Client: My target is a bacterial flavin reductase, and I have a 79-residue minibinder for it.

Target sequence: MANNYMSAITQGVYVIGAEDGNGGKNLMTAAWVTQVSSRPNQVLAAVSAGHYTASLLEENPFFTLSVLGEGQEDVAKICGFKSGRNTDKTQLTACSCKWRELPEIEGAAAVLYCEVKKVIKEGDHVLFIGEVLSGETGGKKPLIYDAKYYFG

Starting binder: MSIIDQVVELVEELAEKYKDSDIHFDYVVDYDTLFVFIASEPVDPGSLYVENLLEQFKLEFSDSEEKKQEVLDFLKKYL

Folding the sequences together gives this model.
Amino acid sequence: MANNYMSAITQGVYVIGAEDGNGGKNLMTAAWVTQVSSRPNQVLAAVSAGHYTASLLEENPFFTLSVLGEGQEDVAKICGFKSGRNTDKTQLTACSCKWRELPEIEGAAAVLYCEVKKVIKEGDHVLFIGEVLSGETGGKKPLIYDAKYYFG
Amino acid sequence: MSIIDQVVELVEELAEKYKDSDIHFDYVVDYDTLFVFIASEPVDPGSLYVENLLEQFKLEFSDSEEKKQEVLDFLKKYL
């Protein structure tokens, strides 16, 4: 039976920026992100276990989390549909590397600057618990995930 | 059982059959639409990530039975 009850879980649209300490960088679209603590501020990001970004975070446990806003839907497609191994996504979208040489999306609704504190392997994903060390807000209304928009 | 349900069950069967290979099957259901992916790397619906796509199908639940059957028949070639 086609299972559509999981689509009732409302999610935003985010881009994880990572760097391996040797100049390897990636921007990866993620929808499975949530706040999991407020003292300290912590977020959880679920990344597929075989994904390039998971390997980057294992080598250098810092990431940016760009909360995409209205008008940035194409950024989500670029960062979700192209491999960072073979395509320099930083040349395909407006980004900067102003924090720890990590890439982040310019003009996002917010950017969170995170340090990985815990790594949990669960099912087909690796869960990265990141402490939010600081952040910036950009004033855009955050995007809501819509599969028909991104895969249609 | 609907053809949409048959497609989902077949995608799940193919994902298990090919779990140790370079061919990856997955699907996403969003309200009234089924998306099916065949790729040379794992599909990650949480990241909107589909790299090295071999095939992609979009089936609205309201599509003709013939269109749905064509997708089912195509996937059966991987059995």

Where is the site?

Consultant: It spans the target's N-terminus, the strand around T29, the regions around H51 and F81, and the C-terminal end around F151. Every structure and binding change here is a computational prediction, not an observation.

Client: How does the binder variant with E9L and D30M compare with the start in affinity?

Consultant: It is predicted to fall short, so the start remains the current lead. Binder E9, in the first helix, grazes target M1, while loop residue D30 rests on target A147, near the like-charged D146. The variant has no reliable pose, and neither change can be singled out.

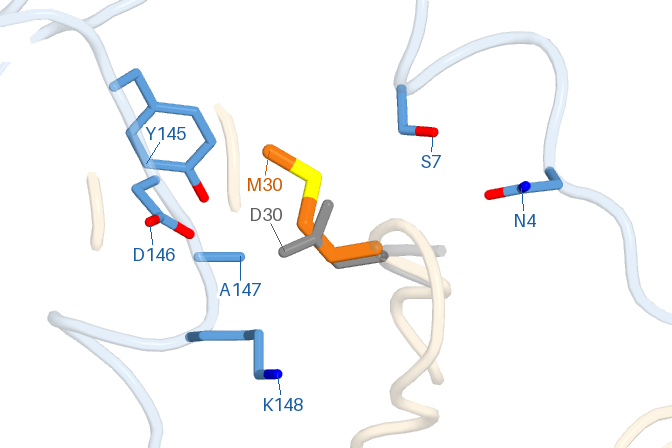
D30M near target D146 and A147, with the old side chain gray, the new one orange and target residues blue. These views use one predicted model apiece and draw its polar contacts as dashes; the discussion ignores those that don't recur across predictions.

Client: My colleague thinks S47A binds more poorly than the current lead. Is that true?

Consultant: No, predicted binding is comparable, and the lead stands. In the binder's long loop, serine only brushes target T29, A30 and A31. Alanine packs on target W32 and makes a backbone hydrogen bond with A31, without evident benefit.

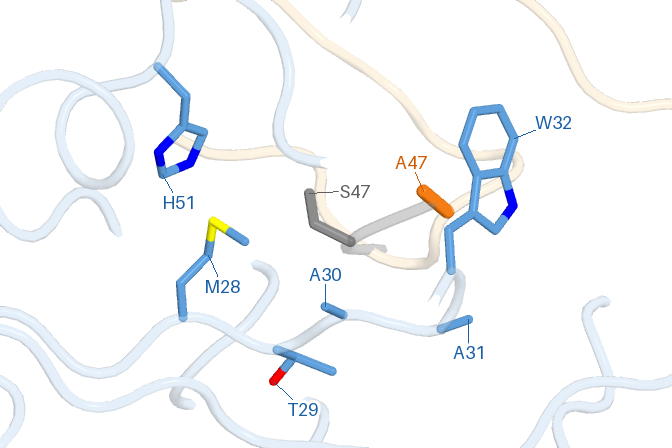
S47A near target A31 and W32.

Client: Does S47A with Y49E lose affinity?

Consultant: No, it gains predicted affinity, and both changes are kept. Binder Y49 lies against target H51, whereas glutamate packs on target M28 and V47 and hydrogen-bonds to S48 and H125. Since S47A alone is neutral, the gain probably comes from the carboxylate finding polar partners.

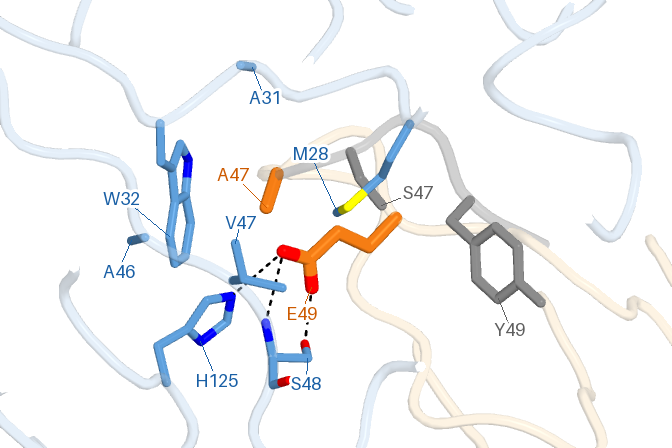
Y49E and S47A near target W32, S48 and H125.

Client: Is G46E with A47G an upgrade?

Consultant: No, a predicted downgrade, with no dependable pose. The lead's G46 and A47 make backbone hydrogen bonds to target W32 and A31, respectively. Glutamate may crowd this stretch, or the new glycine may loosen it.

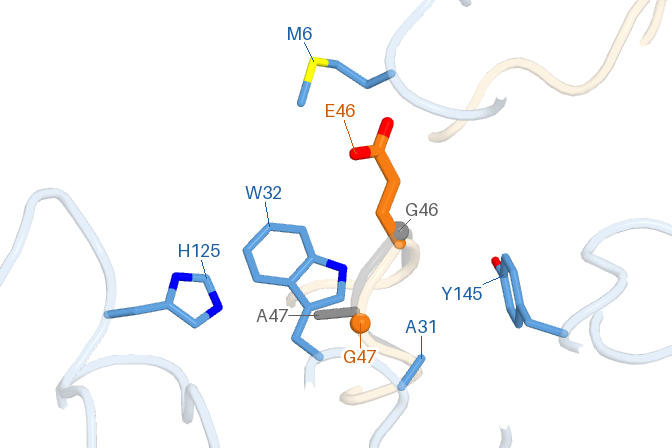
A47G and G46E near target A31 and W32.

Client: Is E49F an upgrade or a downgrade?

Consultant: A downgrade in the model, which cannot place it confidently. Phenylalanine cannot reproduce glutamate's side-chain hydrogen bonds to target S48 and H125, suggesting that polarity matters here.

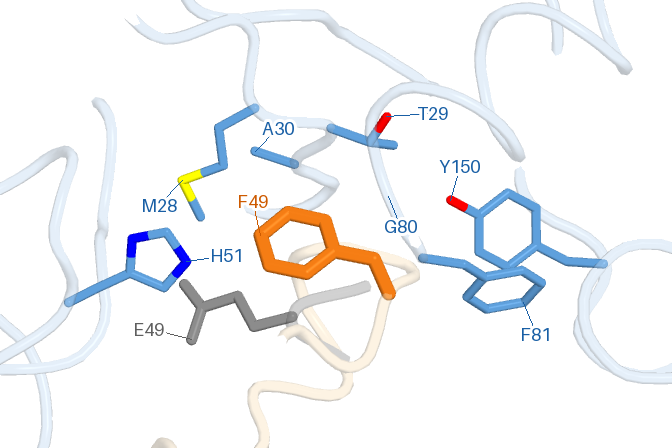
E49F, laid onto the earlier pose, near target M28 and H51.

Client: How does D30N with F37Y compare with the current lead?

Consultant: It is predicted to fall far short, with no settled pose. Binder D30 hydrogen-bonds to the backbone of target K148, and F37, on the second strand, packs on target F151. A hydroxyl might disturb that aromatic contact, but either change could be responsible.

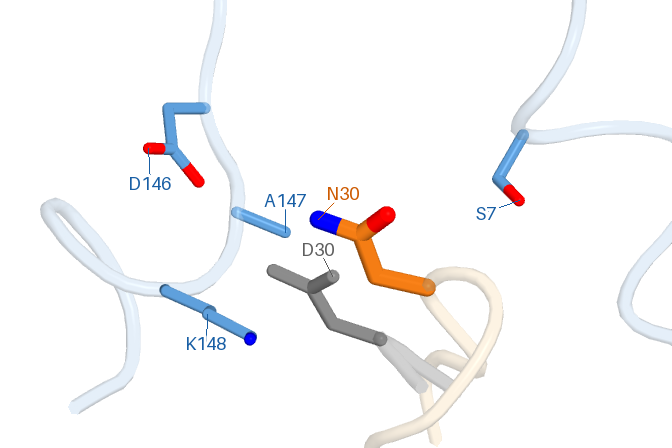
D30N near target D146, A147 and K148.

Client: Does A47N bind more poorly, as my colleague expects?

Consultant: Yes, the prediction agrees with your colleague. The binder's alanine sits against target A31 and W32, and asparagine yields no trustworthy pose. The larger polar group may not fit there.

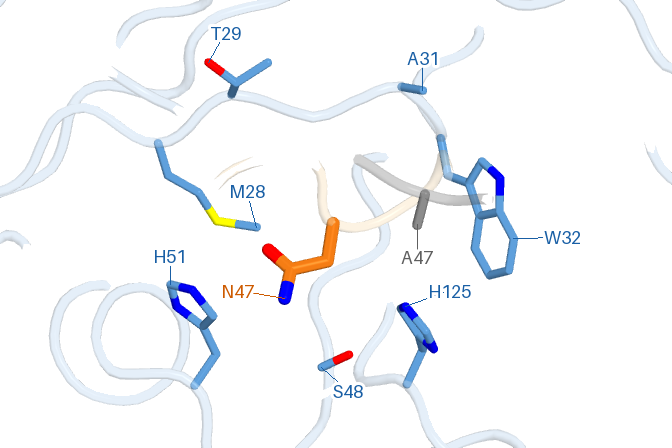
A47N, laid onto the earlier pose, near target A31 and W32.

Client: Does D30N with F35W lose affinity?

Consultant: Yes, predicted affinity is lost, and the pose is uncertain. Binder F35, on the second strand, packs on target K148, F151 and G152, where tryptophan may be too bulky. But D30N appears in both this loss and the one with F37Y, so neither aromatic change is clearly at fault.

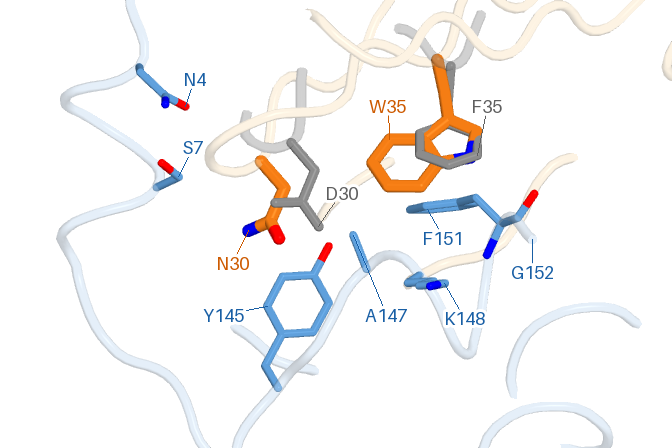
F35W and D30N near target K148, F151 and G152.

Client: Is D30T with Y31K an upgrade?

Consultant: Yes, a predicted upgrade, and both are carried forward. Threonine keeps aspartate's packing on target K148 without the negative charge near D146, and binder T33 gains a hydrogen bond to K148. Y31 skims target K148, while K31 skims target N4. Charge relief may help, but cannot be the whole explanation, since the D30M and D30N variants also remove that charge.

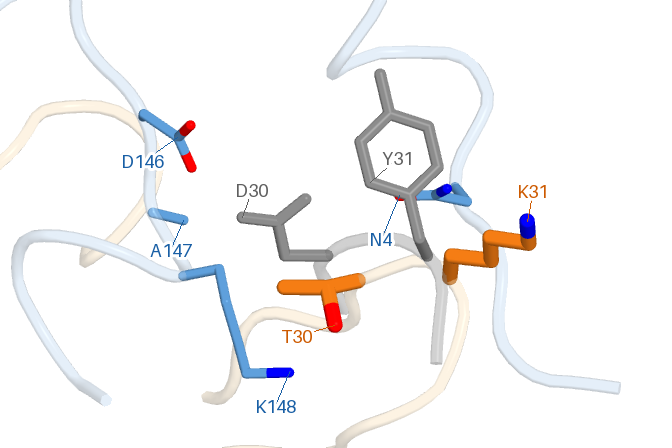
D30T and Y31K near target N4, D146 and K148.

Client: Is L48N with E49R an upgrade or a downgrade?

Consultant: A large predicted downgrade, without a convincing pose. Binder L48 nestles among target V13, T29, A30, A31, Y145 and Y150, and E49 bonds to target S48 and H125. The variant puts an amide into largely nonpolar surroundings and reverses a charge, and either could hurt.

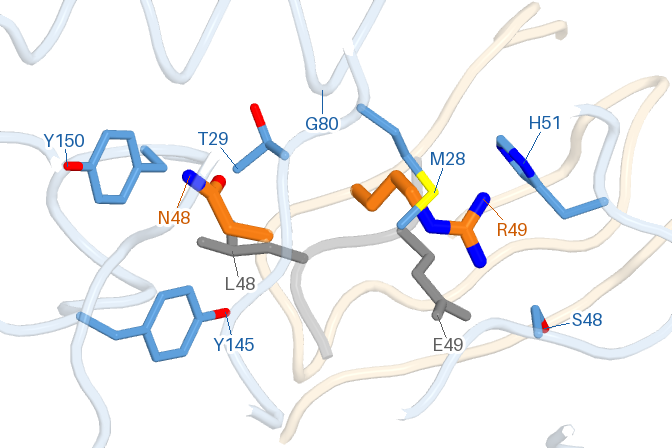
L48N and E49R near target T29, S48 and Y150.

Client: How does L48G with L53I compare with the current lead?

Consultant: It is predicted to outperform it, and becomes the lead. The pose shifts: glycine gives up leucine's packing but forms a backbone hydrogen bond with target T29. Binder P42 and K31 gain backbone bonds to target H51 and N4, respectively, while position 53 stays against target F81. Losing a side chain may let the loop reseat, though the two changes are not separated.

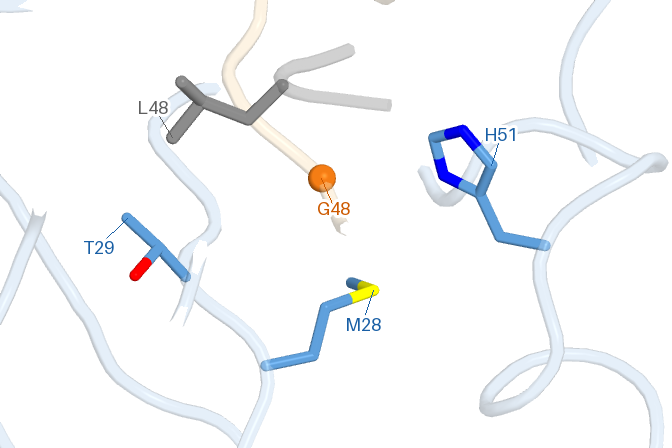
L48G near target M28, T29 and H51, with the old binder laid onto the new pose.

Client: My colleague suspects V29L binds more poorly. Does it?

Consultant: No, it is predicted to bind more strongly, and is kept. On the binder's first strand, valine touches target A2 and N4, and leucine also reaches N3. Binder T30 gains a backbone bond to N4, so the longer side chain may help settle the target's N-terminus.

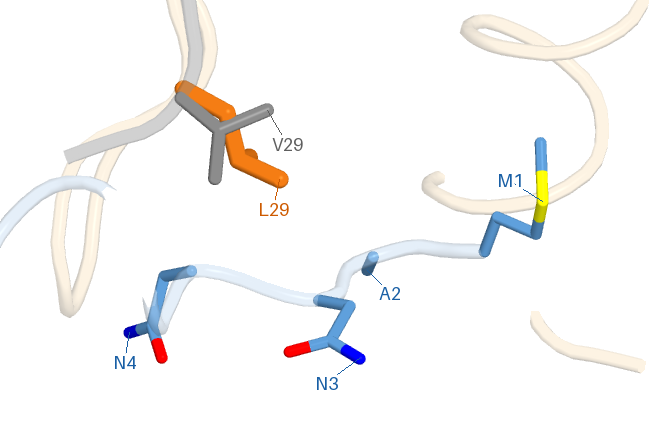
V29L near target A2, N3 and N4.

Client: Does A15S lose affinity?

Consultant: No, predicted affinity is preserved, and the lead is unchanged. Neither alanine nor serine makes lasting target contact from this spot in the binder's first helix.

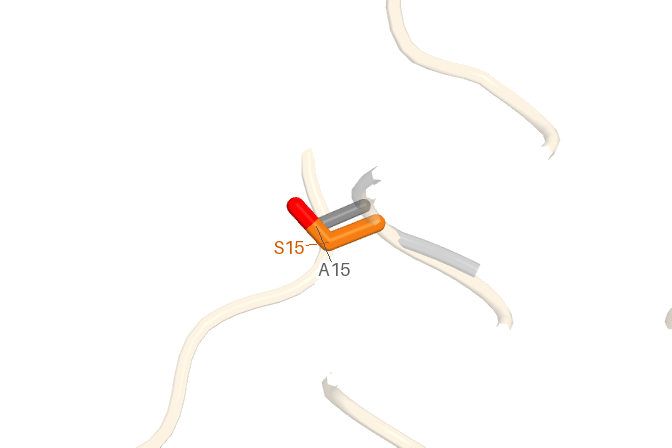
A15S, with no target residue close enough to draw.

Client: Is D44E with E49F an upgrade?

Consultant: No, a large predicted downgrade, with no secure pose. Binder D44 hydrogen-bonds to target H125. In the lead's shifted pose, E49 bonds to target N26, T53 and the backbones of Y52, T53 and G84, and forms a salt bridge with K89. Phenylalanine cannot sustain that network, though D44E may add to the loss.

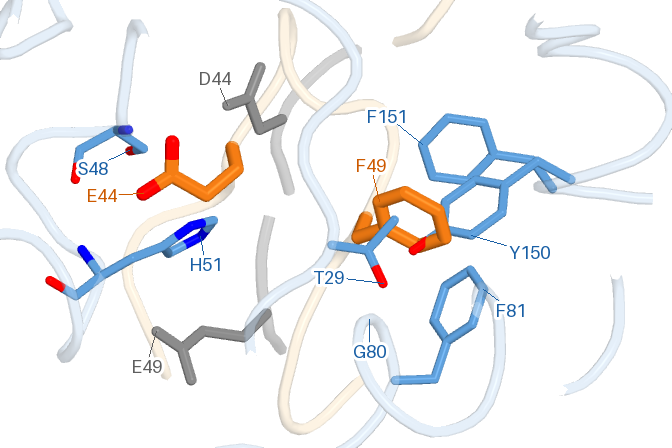
E49F and D44E, laid onto the earlier pose, near target S48 and H51.

Client: Is V50I an upgrade or a downgrade?

Consultant: A predicted downgrade. Both side chains pack on target F81, and the backbone bond to target G80 survives. Binder P42 loses contact with target G50, but the contacts do not clearly explain the decline.

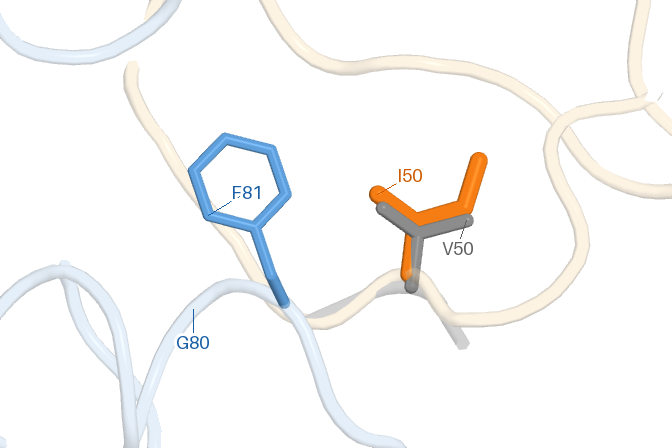
V50I near target G80 and F81.

Client: How does I4Q with D44E compare with the current lead?

Consultant: It falls far short in the prediction, and its placement is uncertain. Binder I4, in the first helix, hardly meets target A2, while D44 engages target S48 and H125. Glutamate may overreach there, but I4Q could also unsettle the helix.

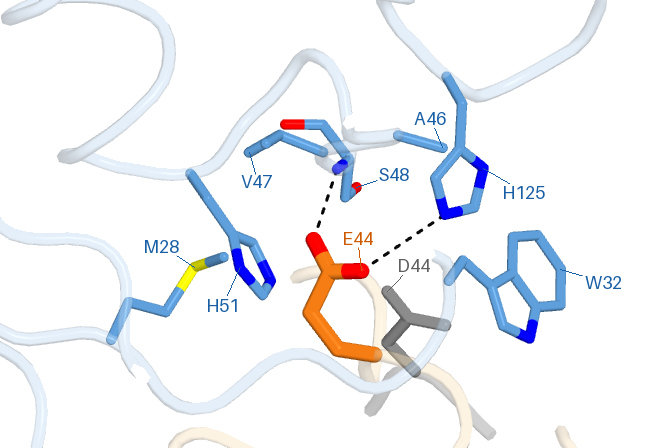
D44E near target S48 and H125.

Client: Is my colleague right that G46Q binds more poorly?

Consultant: Yes, much more poorly in the model. Glutamine hydrogen-bonds to the backbones of target A31, W32 and A46, but glycine's backbone-to-backbone bond with A31 disappears. Binder P42 and V43 also lose packing on target G50 and F151, respectively, suggesting that the added bulk displaces the loop.

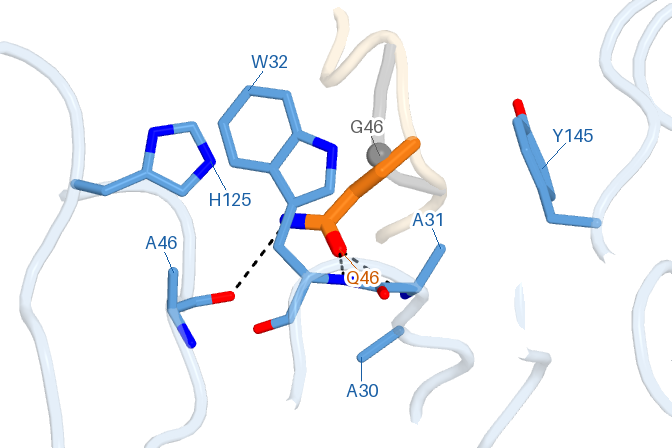
G46Q near target A31, W32 and A46.

Client: Does Q56K lose affinity?

Consultant: No, it gains predicted affinity and becomes the lead. From the binder's third strand, glutamine only grazes target F151, whereas lysine hydrogen-bonds to its backbone. A long, positive side chain plausibly suits the nearby C-terminus.

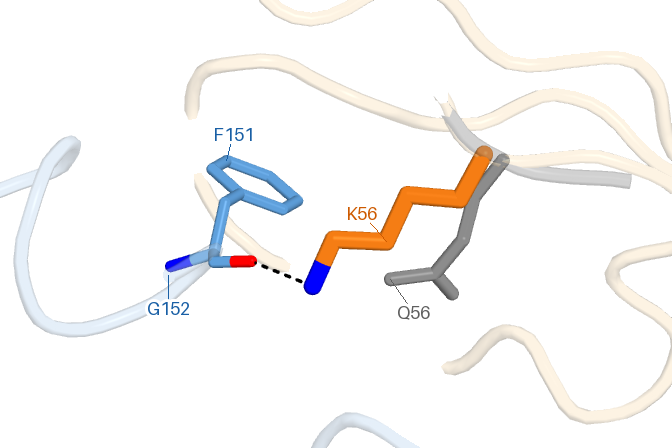
Q56K near target F151 and G152.

Client: Is I4V with G46A an upgrade?

Consultant: No, a large predicted downgrade. Binder position 4 remains marginal to target A2. Alanine keeps the backbone bond to target A31 and adds packing on W32, yet binder P42 loses target G50 and H51, and L29 loses target N3. Even a methyl may crowd position 46, though I4V could contribute.

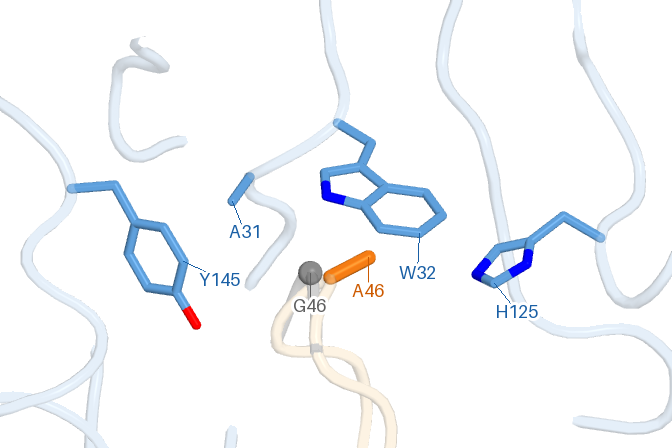
G46A near target A31 and W32.

Client: Which design is best overall?

Consultant: The one carrying V29L, D30T, Y31K, S47A, L48G, Y49E, L53I and Q56K. It is predicted to bind far better than the start, with a confidently modelled interface.

Final binder: MSIIDQVVELVEELAEKYKDSDIHFDYVLTKDTLFVFIASEPVDPGAGEVENILEKFKLEFSDSEEKKQEVLDFLKKYL

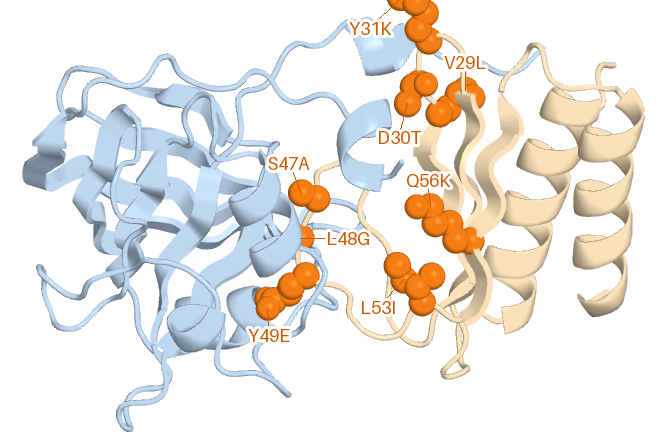
The final complex, with the target pale blue, the binder pale orange and side chains that differ from the start as orange spheres.

Client: What does this target want from a binder?

Consultant: The predictions favor a loop of small residues, G46, A47 and G48, lying close along target T29 to A31, with both glycines bonding through their backbones. Beside them, binder E49 fills the polar site around target N26, T53 and K89, D44 reaches target H125, and V50 bonds to target G80.

At the target's C-terminal end, the favored binder keeps F35 and F37 on F151, uncharged T30 and acidic D32 by K148, and K56 within reach of the F151 backbone. Binder L29 covers the target's N-terminus.

The predictions disfavor any tested side chain at binder position 46, asparagine at 47, an aromatic at 49 and isoleucine at 50. D30N and D44E also look risky, although each appears only alongside other changes.